Design review of a minibinder for a Carboxydocella polymerase beta nucleotidyltransferase domain-containing protein

Target sequence: MSKESIYSLEDIKNKLEPIFRKFGLKRAAVFGSYARKEASMSSDVDLLVLLDDTFELEKYLKFEAAVKRALKKNVDILEYRCINPVMRDDILKEAIEIYGNKRQENTPGNS

Starting binder, 81 residues: MIKIKGLSEEKGEAIIKGLASRLGEYISEDILIAILEEATTLNDRLLAIQEATAEKGAYYDSREIFRIIREALEELRERQQ

Computed backbone of the complex, before any changes:
Amino acid sequence: MSKESIYSLEDIKNKLEPIFRKFGLKRAAVFGSYARKEASMSSDVDLLVLLDDTFELEKYLKFEAAVKRALKKNVDILEYRCINPVMRDDILKEAIEIYGNKRQENTPGNS
Amino acid sequence: MIKIKGLSEEKGEAIIKGLASRLGEYISEDILIAILEEATTLNDRLLAIQEATAEKGAYYDSREIFRIIREALEELRERQQ
Repeated sequence: MSKESIYSLEDIKNKLEPIFRKFGLKRAAVFGSYARKEASMSSDVDLLVLLDDTFELEKYLKFEAAVKRALKKNVDILEYRCINPVMRDDILKEAIEIYGNKRQENTPGNS
Repeated sequence: MIKIKGLSEEKGEAIIKGLASRLGEYISEDILIAILEEATTLNDRLLAIQEATAEKGAYYDSREIFRIIREALEELRERQQ
């Protein structure tokens, strides 16, 4: 019996992590209703992502399609560097990171 | 002839028309073309569009811009069936 209607954050993380790795994302977080635990069956998933400079539009569209296919839901993807400044603090406050390098990288080494 | 780096001419034209249709009160088609032709990265394009519309009091983040682009490309695909 399937109860699939509203993903947990762990479900989202597990489904998307291989895709984030394949496309070379730096960081990703969930915000919006899923982060606030207020999602309904009709809620889109709100993703906050850090894209590197290798992304051009075709690569982005392939990434978006892969995410949509994995979740079987529409997603709204917000790029960390292109957030409406009026809402930036609120979005960042509620965002829950689901992908990124070592959470607590200590120092940037030297070279 | 519109030549946008990383896009076919058909997709570039559809995207420009889609953006102009939805954002036209805030950014002209000519400015959209210039942004898409001159910018080299996806982020630079998104930020330039956001800044241009913000000068007219409209704030579009990447979610809304991506949605417009996706819808424009879906419409193009449907016309080719």

The site combines a largely hydrophobic helical patch (target Leu57 and Tyr60, flanked by Glu58 and Glu64), a strand from Asp76 to Glu79, and the following loop through Arg81 and Cys82. The binder faces it mainly with helices 3 and 4. All structures are computed, and every verdict on binding is a prediction drawn from the modeled interface, not a measurement. Each round mutates the template, the best design so far, and is judged against it.

Round 1. Changing serine 62 to valine and arginine 70 to proline, both in binder helix 4, is predicted to be severely damaging. Ser62 hydrogen-bonds to the backbone of target Glu79 and rests against Cys82, while Arg70 forms a salt bridge with target Glu64. The variant cannot be placed reliably, so its contacts are unknown. Branched valine may crowd the strand, or proline may distort the helix.

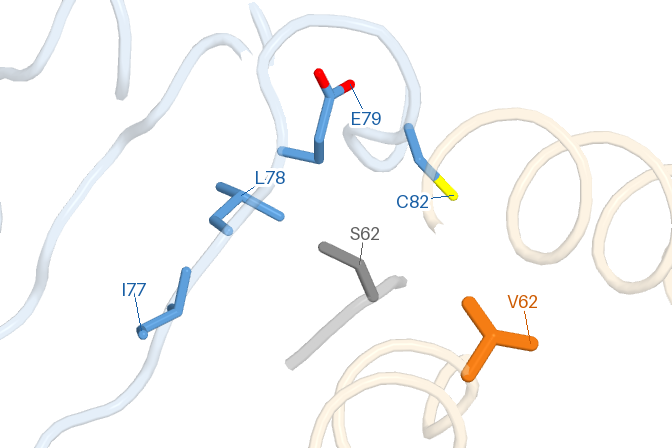
Serine 62 to valine, overlaid on the earlier pose near target Ile77, Leu78, Glu79 and Cys82, with the old side chain gray, the new one orange and target residues blue. Throughout, dashed lines are the polar contacts of just the one model drawn; a bond that most other predictions lack is treated as absent in the text.

Round 2. The calculation favors leucine 47 to glutamine together with glutamate 78 to arginine, and the pair becomes the template. In helix 3, position 47 trades contact with target Cys82 for Arg81, a plausible neighbor for a polar amide. Binder position 78, in helix 4, has no lasting contact either way, while binder Tyr59 newly meets target Val86. Neither mutation can be credited alone.

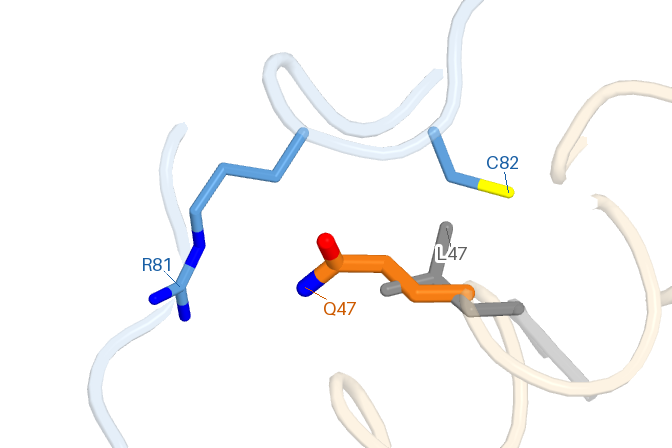
Leucine 47 to glutamine, with target Arg81 and Cys82.

Round 3. Leucine 46 to tyrosine plus serine 62 to valine is strongly disfavored. In the template, both Leu46 of helix 3 and Ser62 lie against target Cys82, and Ser62 also shares a backbone hydrogen bond with it. No dependable binding mode remains, perhaps because two larger side chains crowd the same spot.

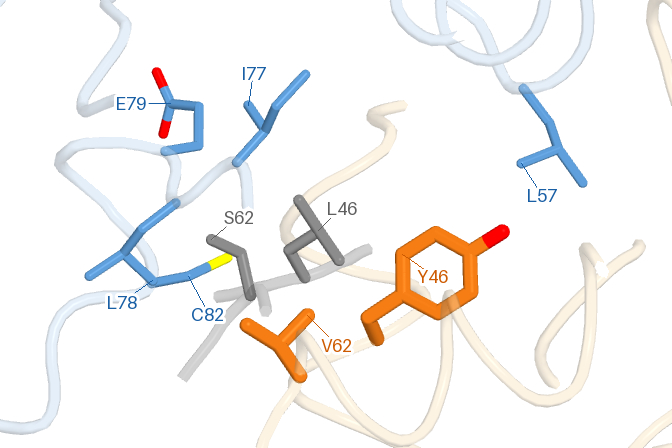
Leucine 46 to tyrosine and serine 62 to valine, with target Leu57, Ile77, Leu78, Glu79 and Cys82.

Round 4. Arginine 22 to glutamate is predicted to be tolerated, with essentially no change. Neither residue at this helix 1 position engages the target, which probably explains why reversing the charge matters so little. The template stays.

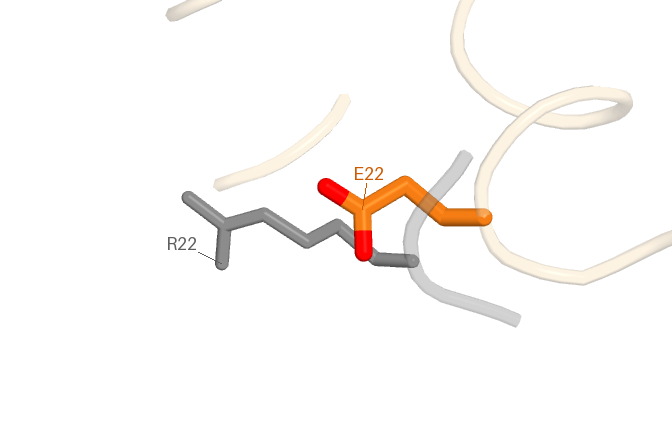
Arginine 22 to glutamate, with no target residue near enough to draw.

Round 5. Leucine 36 to phenylalanine is predicted to be advantageous and is carried forward. This helix 2 position makes no persistent target contact before or after. Elsewhere, binder Leu7 gains target Glu58, Leu42 gains Leu57, and Tyr59 loses Val86. The larger ring may adjust how the binder's helices sit, but the contacts do not establish a cause.

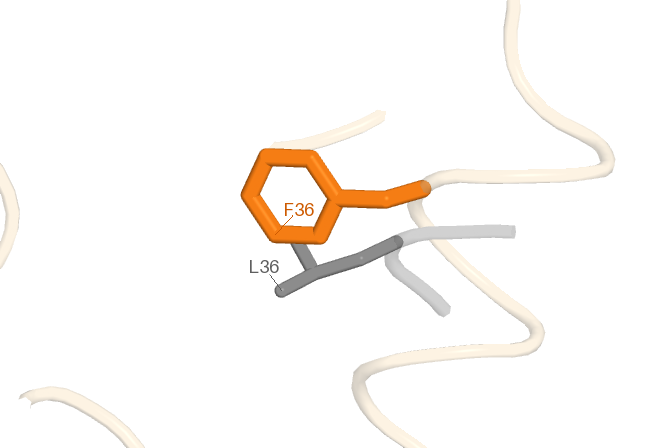
Leucine 36 to phenylalanine, with no target residue within drawing range.

Round 6. The combination of leucine 7 to alanine and leucine 46 to methionine is disfavored. Binder Leu7 reaches from a loop to target Leu57 and Glu58, and the short alanine gives up both. Met46 keeps target Cys82 and adds Glu79, but binder Leu42 loses Leu57. Reduced hydrophobic cover over Leu57 is a plausible cost.

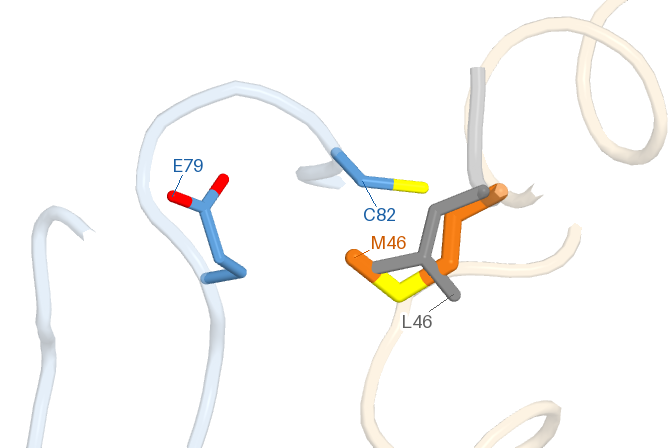
Leucine 46 to methionine, with target Glu79 and Cys82.

Round 7. Heavy damage is predicted for leucine 42 to lysine with serine 62 to lysine. Leu42, in helix 3, nestles among target Phe55, Glu56, Leu57 and Tyr60 and makes a backbone hydrogen bond to Phe55. The variant has no trustworthy placement. A charge likely suits that hydrophobic patch poorly, and a long side chain may not fit where Ser62 meets the target backbone.

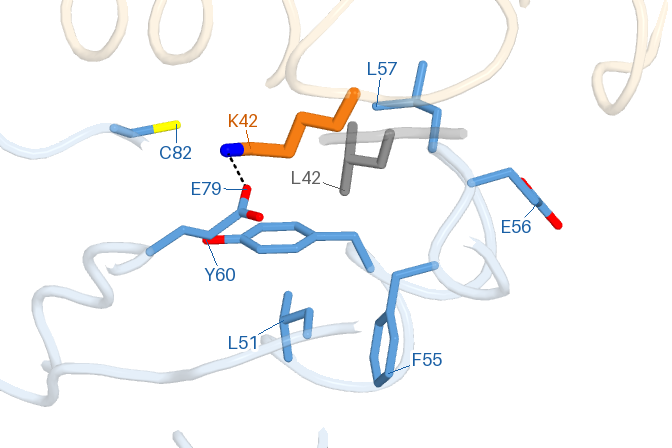
Leucine 42 to lysine, with target Leu51, Phe55, Glu56, Leu57, Tyr60, Glu79 and Cys82.

Round 8. Leucine 7 to alanine, now paired with threonine 41 to lysine, is strongly disfavored by the calculation. Thr41 sits in a binder loop against target Asp53, so lysine might seem a good electrostatic match, yet the modeled complex becomes unreliable. Ala7 still allowed a defined interface in round 6, which suggests that Lys41, or the combination, causes the further loss.

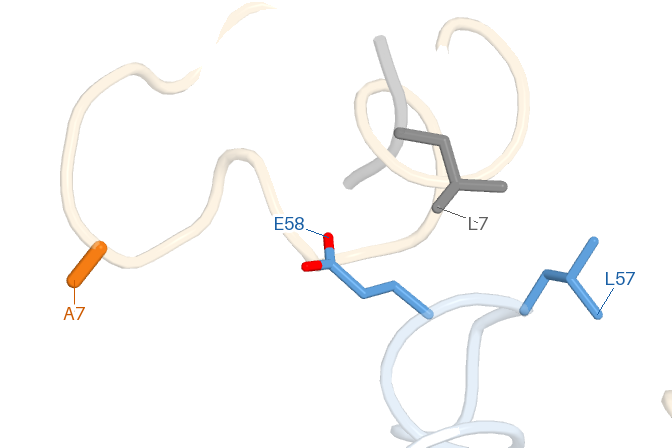
Leucine 7 to alanine, overlaid on the earlier pose near target Leu57 and Glu58.

Round 9. Glutamine 50 to glutamate, made alone, is predicted to be damaging. This helix 3 residue keeps its contact with target Cys82 but loses its hydrogen bond to the Ile83 backbone. Glutamine can donate a hydrogen bond whereas charged glutamate cannot, a likely explanation. New bonds from binder Asp61 and Ser62 to the backbones of target Asn84 and Cys82 do not compensate.

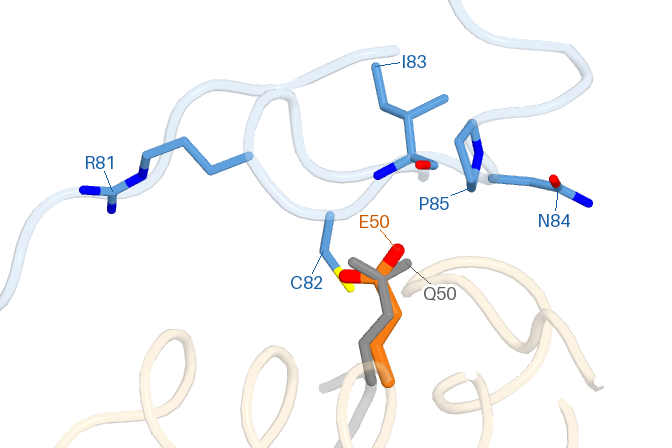
Glutamine 50 to glutamate, with target Arg81, Cys82, Ile83, Asn84 and Pro85.

Round 10. Threonine 41 to serine with phenylalanine 66 to methionine is favored, giving a new template. Ser41 still touches target Asp53. In helix 4, Phe66 met only target Tyr60, whereas Met66 reaches Leu57 as well, perhaps because a flexible chain follows the patch better. Binder Lys11 forms a salt bridge with target Glu58, while Leu7 loses Glu58 and Leu42 loses its nonpolar contact with Phe55. The gain belongs to the pair.

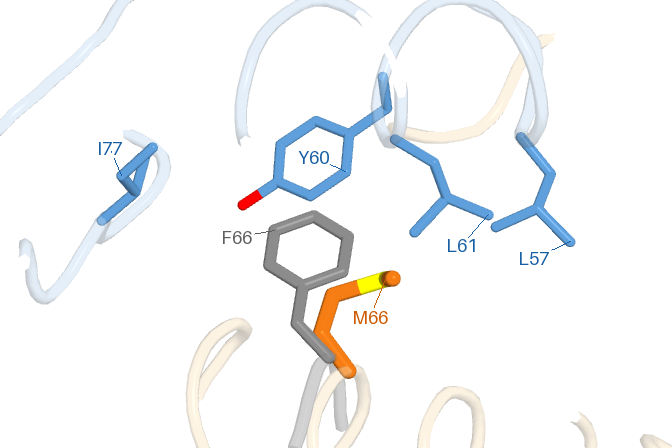
Phenylalanine 66 to methionine, with target Leu57, Tyr60, Leu61 and Ile77.

Round 11. Arginine 70 to serine leaves the prediction about level, so the template keeps arginine. Arg70 pairs with target Glu64 but also lies near the positive Lys68, whereas serine only grazes Leu61 and Glu64. Losing attraction and repulsion together may cancel out. Loss of this salt bridge alone therefore seems unlikely to explain round 1.

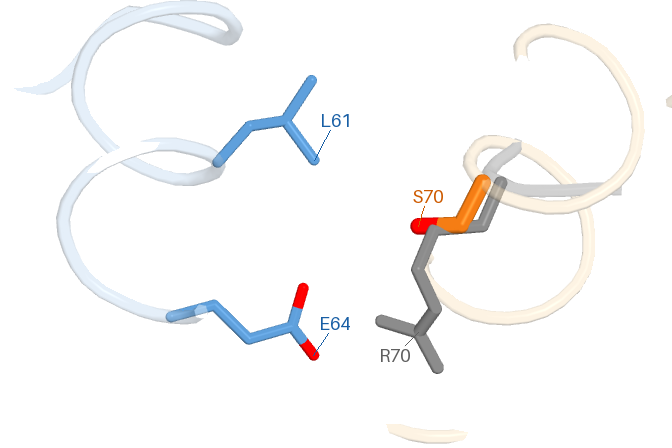
Arginine 70 to serine, with target Leu61 and Glu64.

Round 12. The calculation disfavors asparagine 43 to leucine combined with methionine 66 to phenylalanine. Leu43, in helix 3, keeps asparagine's neighbors, target Glu79 and Arg81. The restored Phe66 retains Tyr60 but exchanges Leu57 for Ile77, which binder Arg63 loses. Binder Leu42 regains Phe55, and Gln47 shifts from resting against Arg81 to hydrogen-bonding with its backbone. The result fits a preference for Met66 without isolating it.

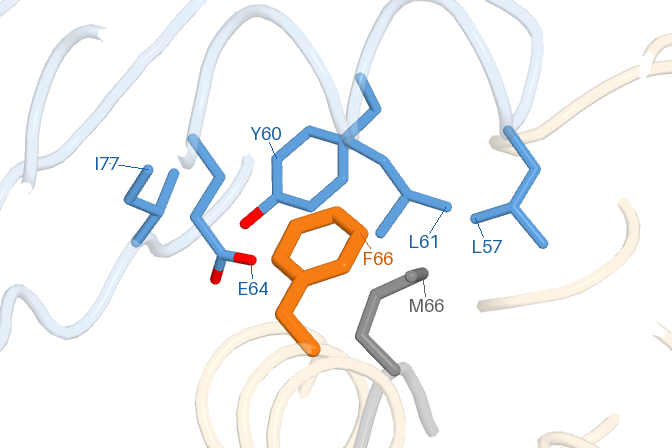
Methionine 66 to phenylalanine, with target Leu57, Tyr60, Leu61, Glu64 and Ile77.

Round 13. Aspartate 61 to valine together with serine 62 to phenylalanine is predicted to be highly damaging. Asp61, in the loop before helix 4, touches target Leu78, Ile83 and Asn84. With both polar residues replaced, no credible complex emerges. A ring probably cannot fit where serine approaches the target backbone, though Val61 may contribute.

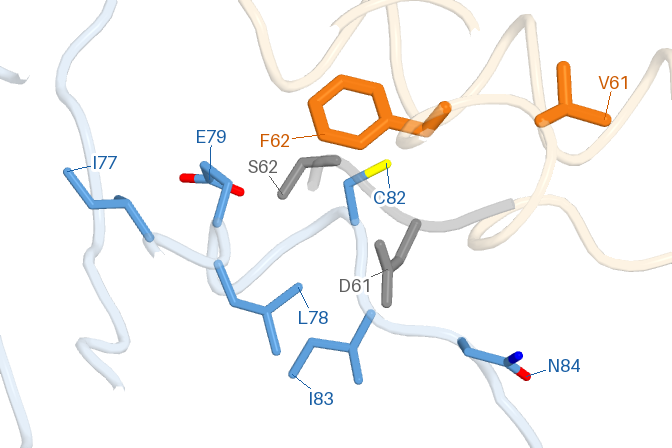
Aspartate 61 to valine and serine 62 to phenylalanine, overlaid on the earlier pose near target Ile77, Leu78, Glu79, Cys82, Ile83 and Asn84.

Round 14. Asparagine 43 to leucine with serine 62 to aspartate is disfavored. Leu43 again keeps target Glu79 and Arg81. Asp62 preserves the hydrogen bond to the Glu79 backbone and adds Leu78, but loses the backbone pairing with Cys82. Binder Gln50 moves its hydrogen bond from Ile83 to Cys82, Asp61 loses Ile83, and Gln47 shifts as in round 12. A short polar residue at 62 seems to keep the interface intact while unsettling its fit to the target loop.

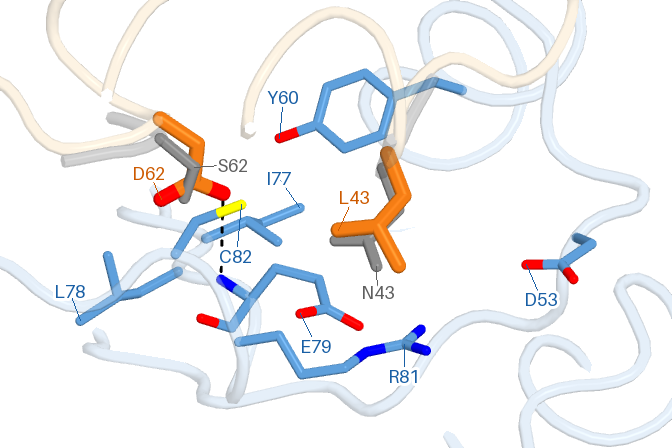
Asparagine 43 to leucine and serine 62 to aspartate, with target Asp53, Tyr60, Ile77, Leu78, Glu79, Arg81 and Cys82.

Round 15. On its own, asparagine 43 to valine is predicted to be advantageous, and it enters the template. Valine keeps target Glu79 and Arg81 and adds the hydrophobic Leu51, while binder Gln47 gains a hydrogen bond to the Arg81 backbone without losing its existing contact. Leu43 never picked up Leu51, so compact shape may matter, although leucine was only tried alongside other mutations.

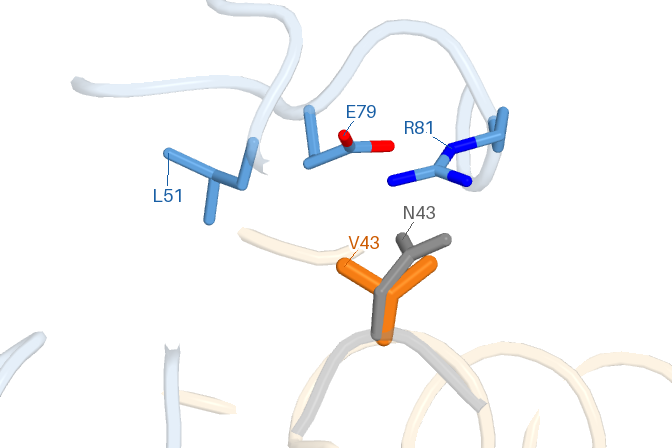
Asparagine 43 to valine, with target Leu51, Glu79 and Arg81.

Round 16. Glutamate 38 to arginine is tolerated in the calculation, with no real gain, and is not kept. Neither side chain at this helix 2 position holds a contact with the target.

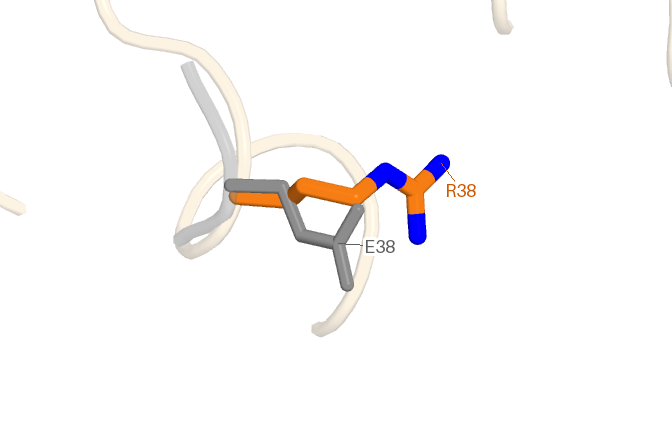
Glutamate 38 to arginine, with no target residue close enough to show.

The best design overall comes from round 15 and carries Phe36, Ser41, Val43, Gln47, Met66 and Arg78. It is predicted to bind far better than the start, with a confidently modeled interface.

Final binder: MIKIKGLSEEKGEAIIKGLASRLGEYISEDILIAIFEEATSLVDRLQAIQEATAEKGAYYDSREIMRIIREALEELRRRQQ

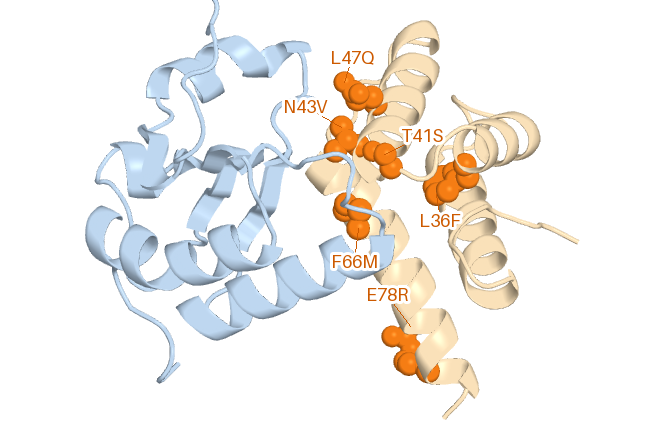
The final complex, with the target pale blue, the binder pale orange and side chains that differ from the start as orange spheres.

The predictions favor a binder that combines hydrophobic cover with close hydrogen bonding to the target backbone. Binder Leu7, Leu42, Met66 and Ile69 cover the patch around target Leu57 and Tyr60, and compact Val43 reaches Leu51. Along target Glu79 to Ile83, the preferred arrangement is a small polar Ser62 and neutral amides at 47 and 50, with Leu46 against Cys82 and Asp61 beside the loop. Away from the contacts, Phe36 helps for uncertain reasons, while the Arg70 salt bridge appears dispensable and charge reversals at 22 and 38 are neutral.

The predictions argue against glutamate at 50 and, on evidence from paired mutations only, against replacing Ser62, especially with a branched or bulky residue. The same qualified warning covers alanine at 7, lysine at 41 or 42, tyrosine at 46, valine at 61 and proline at 70.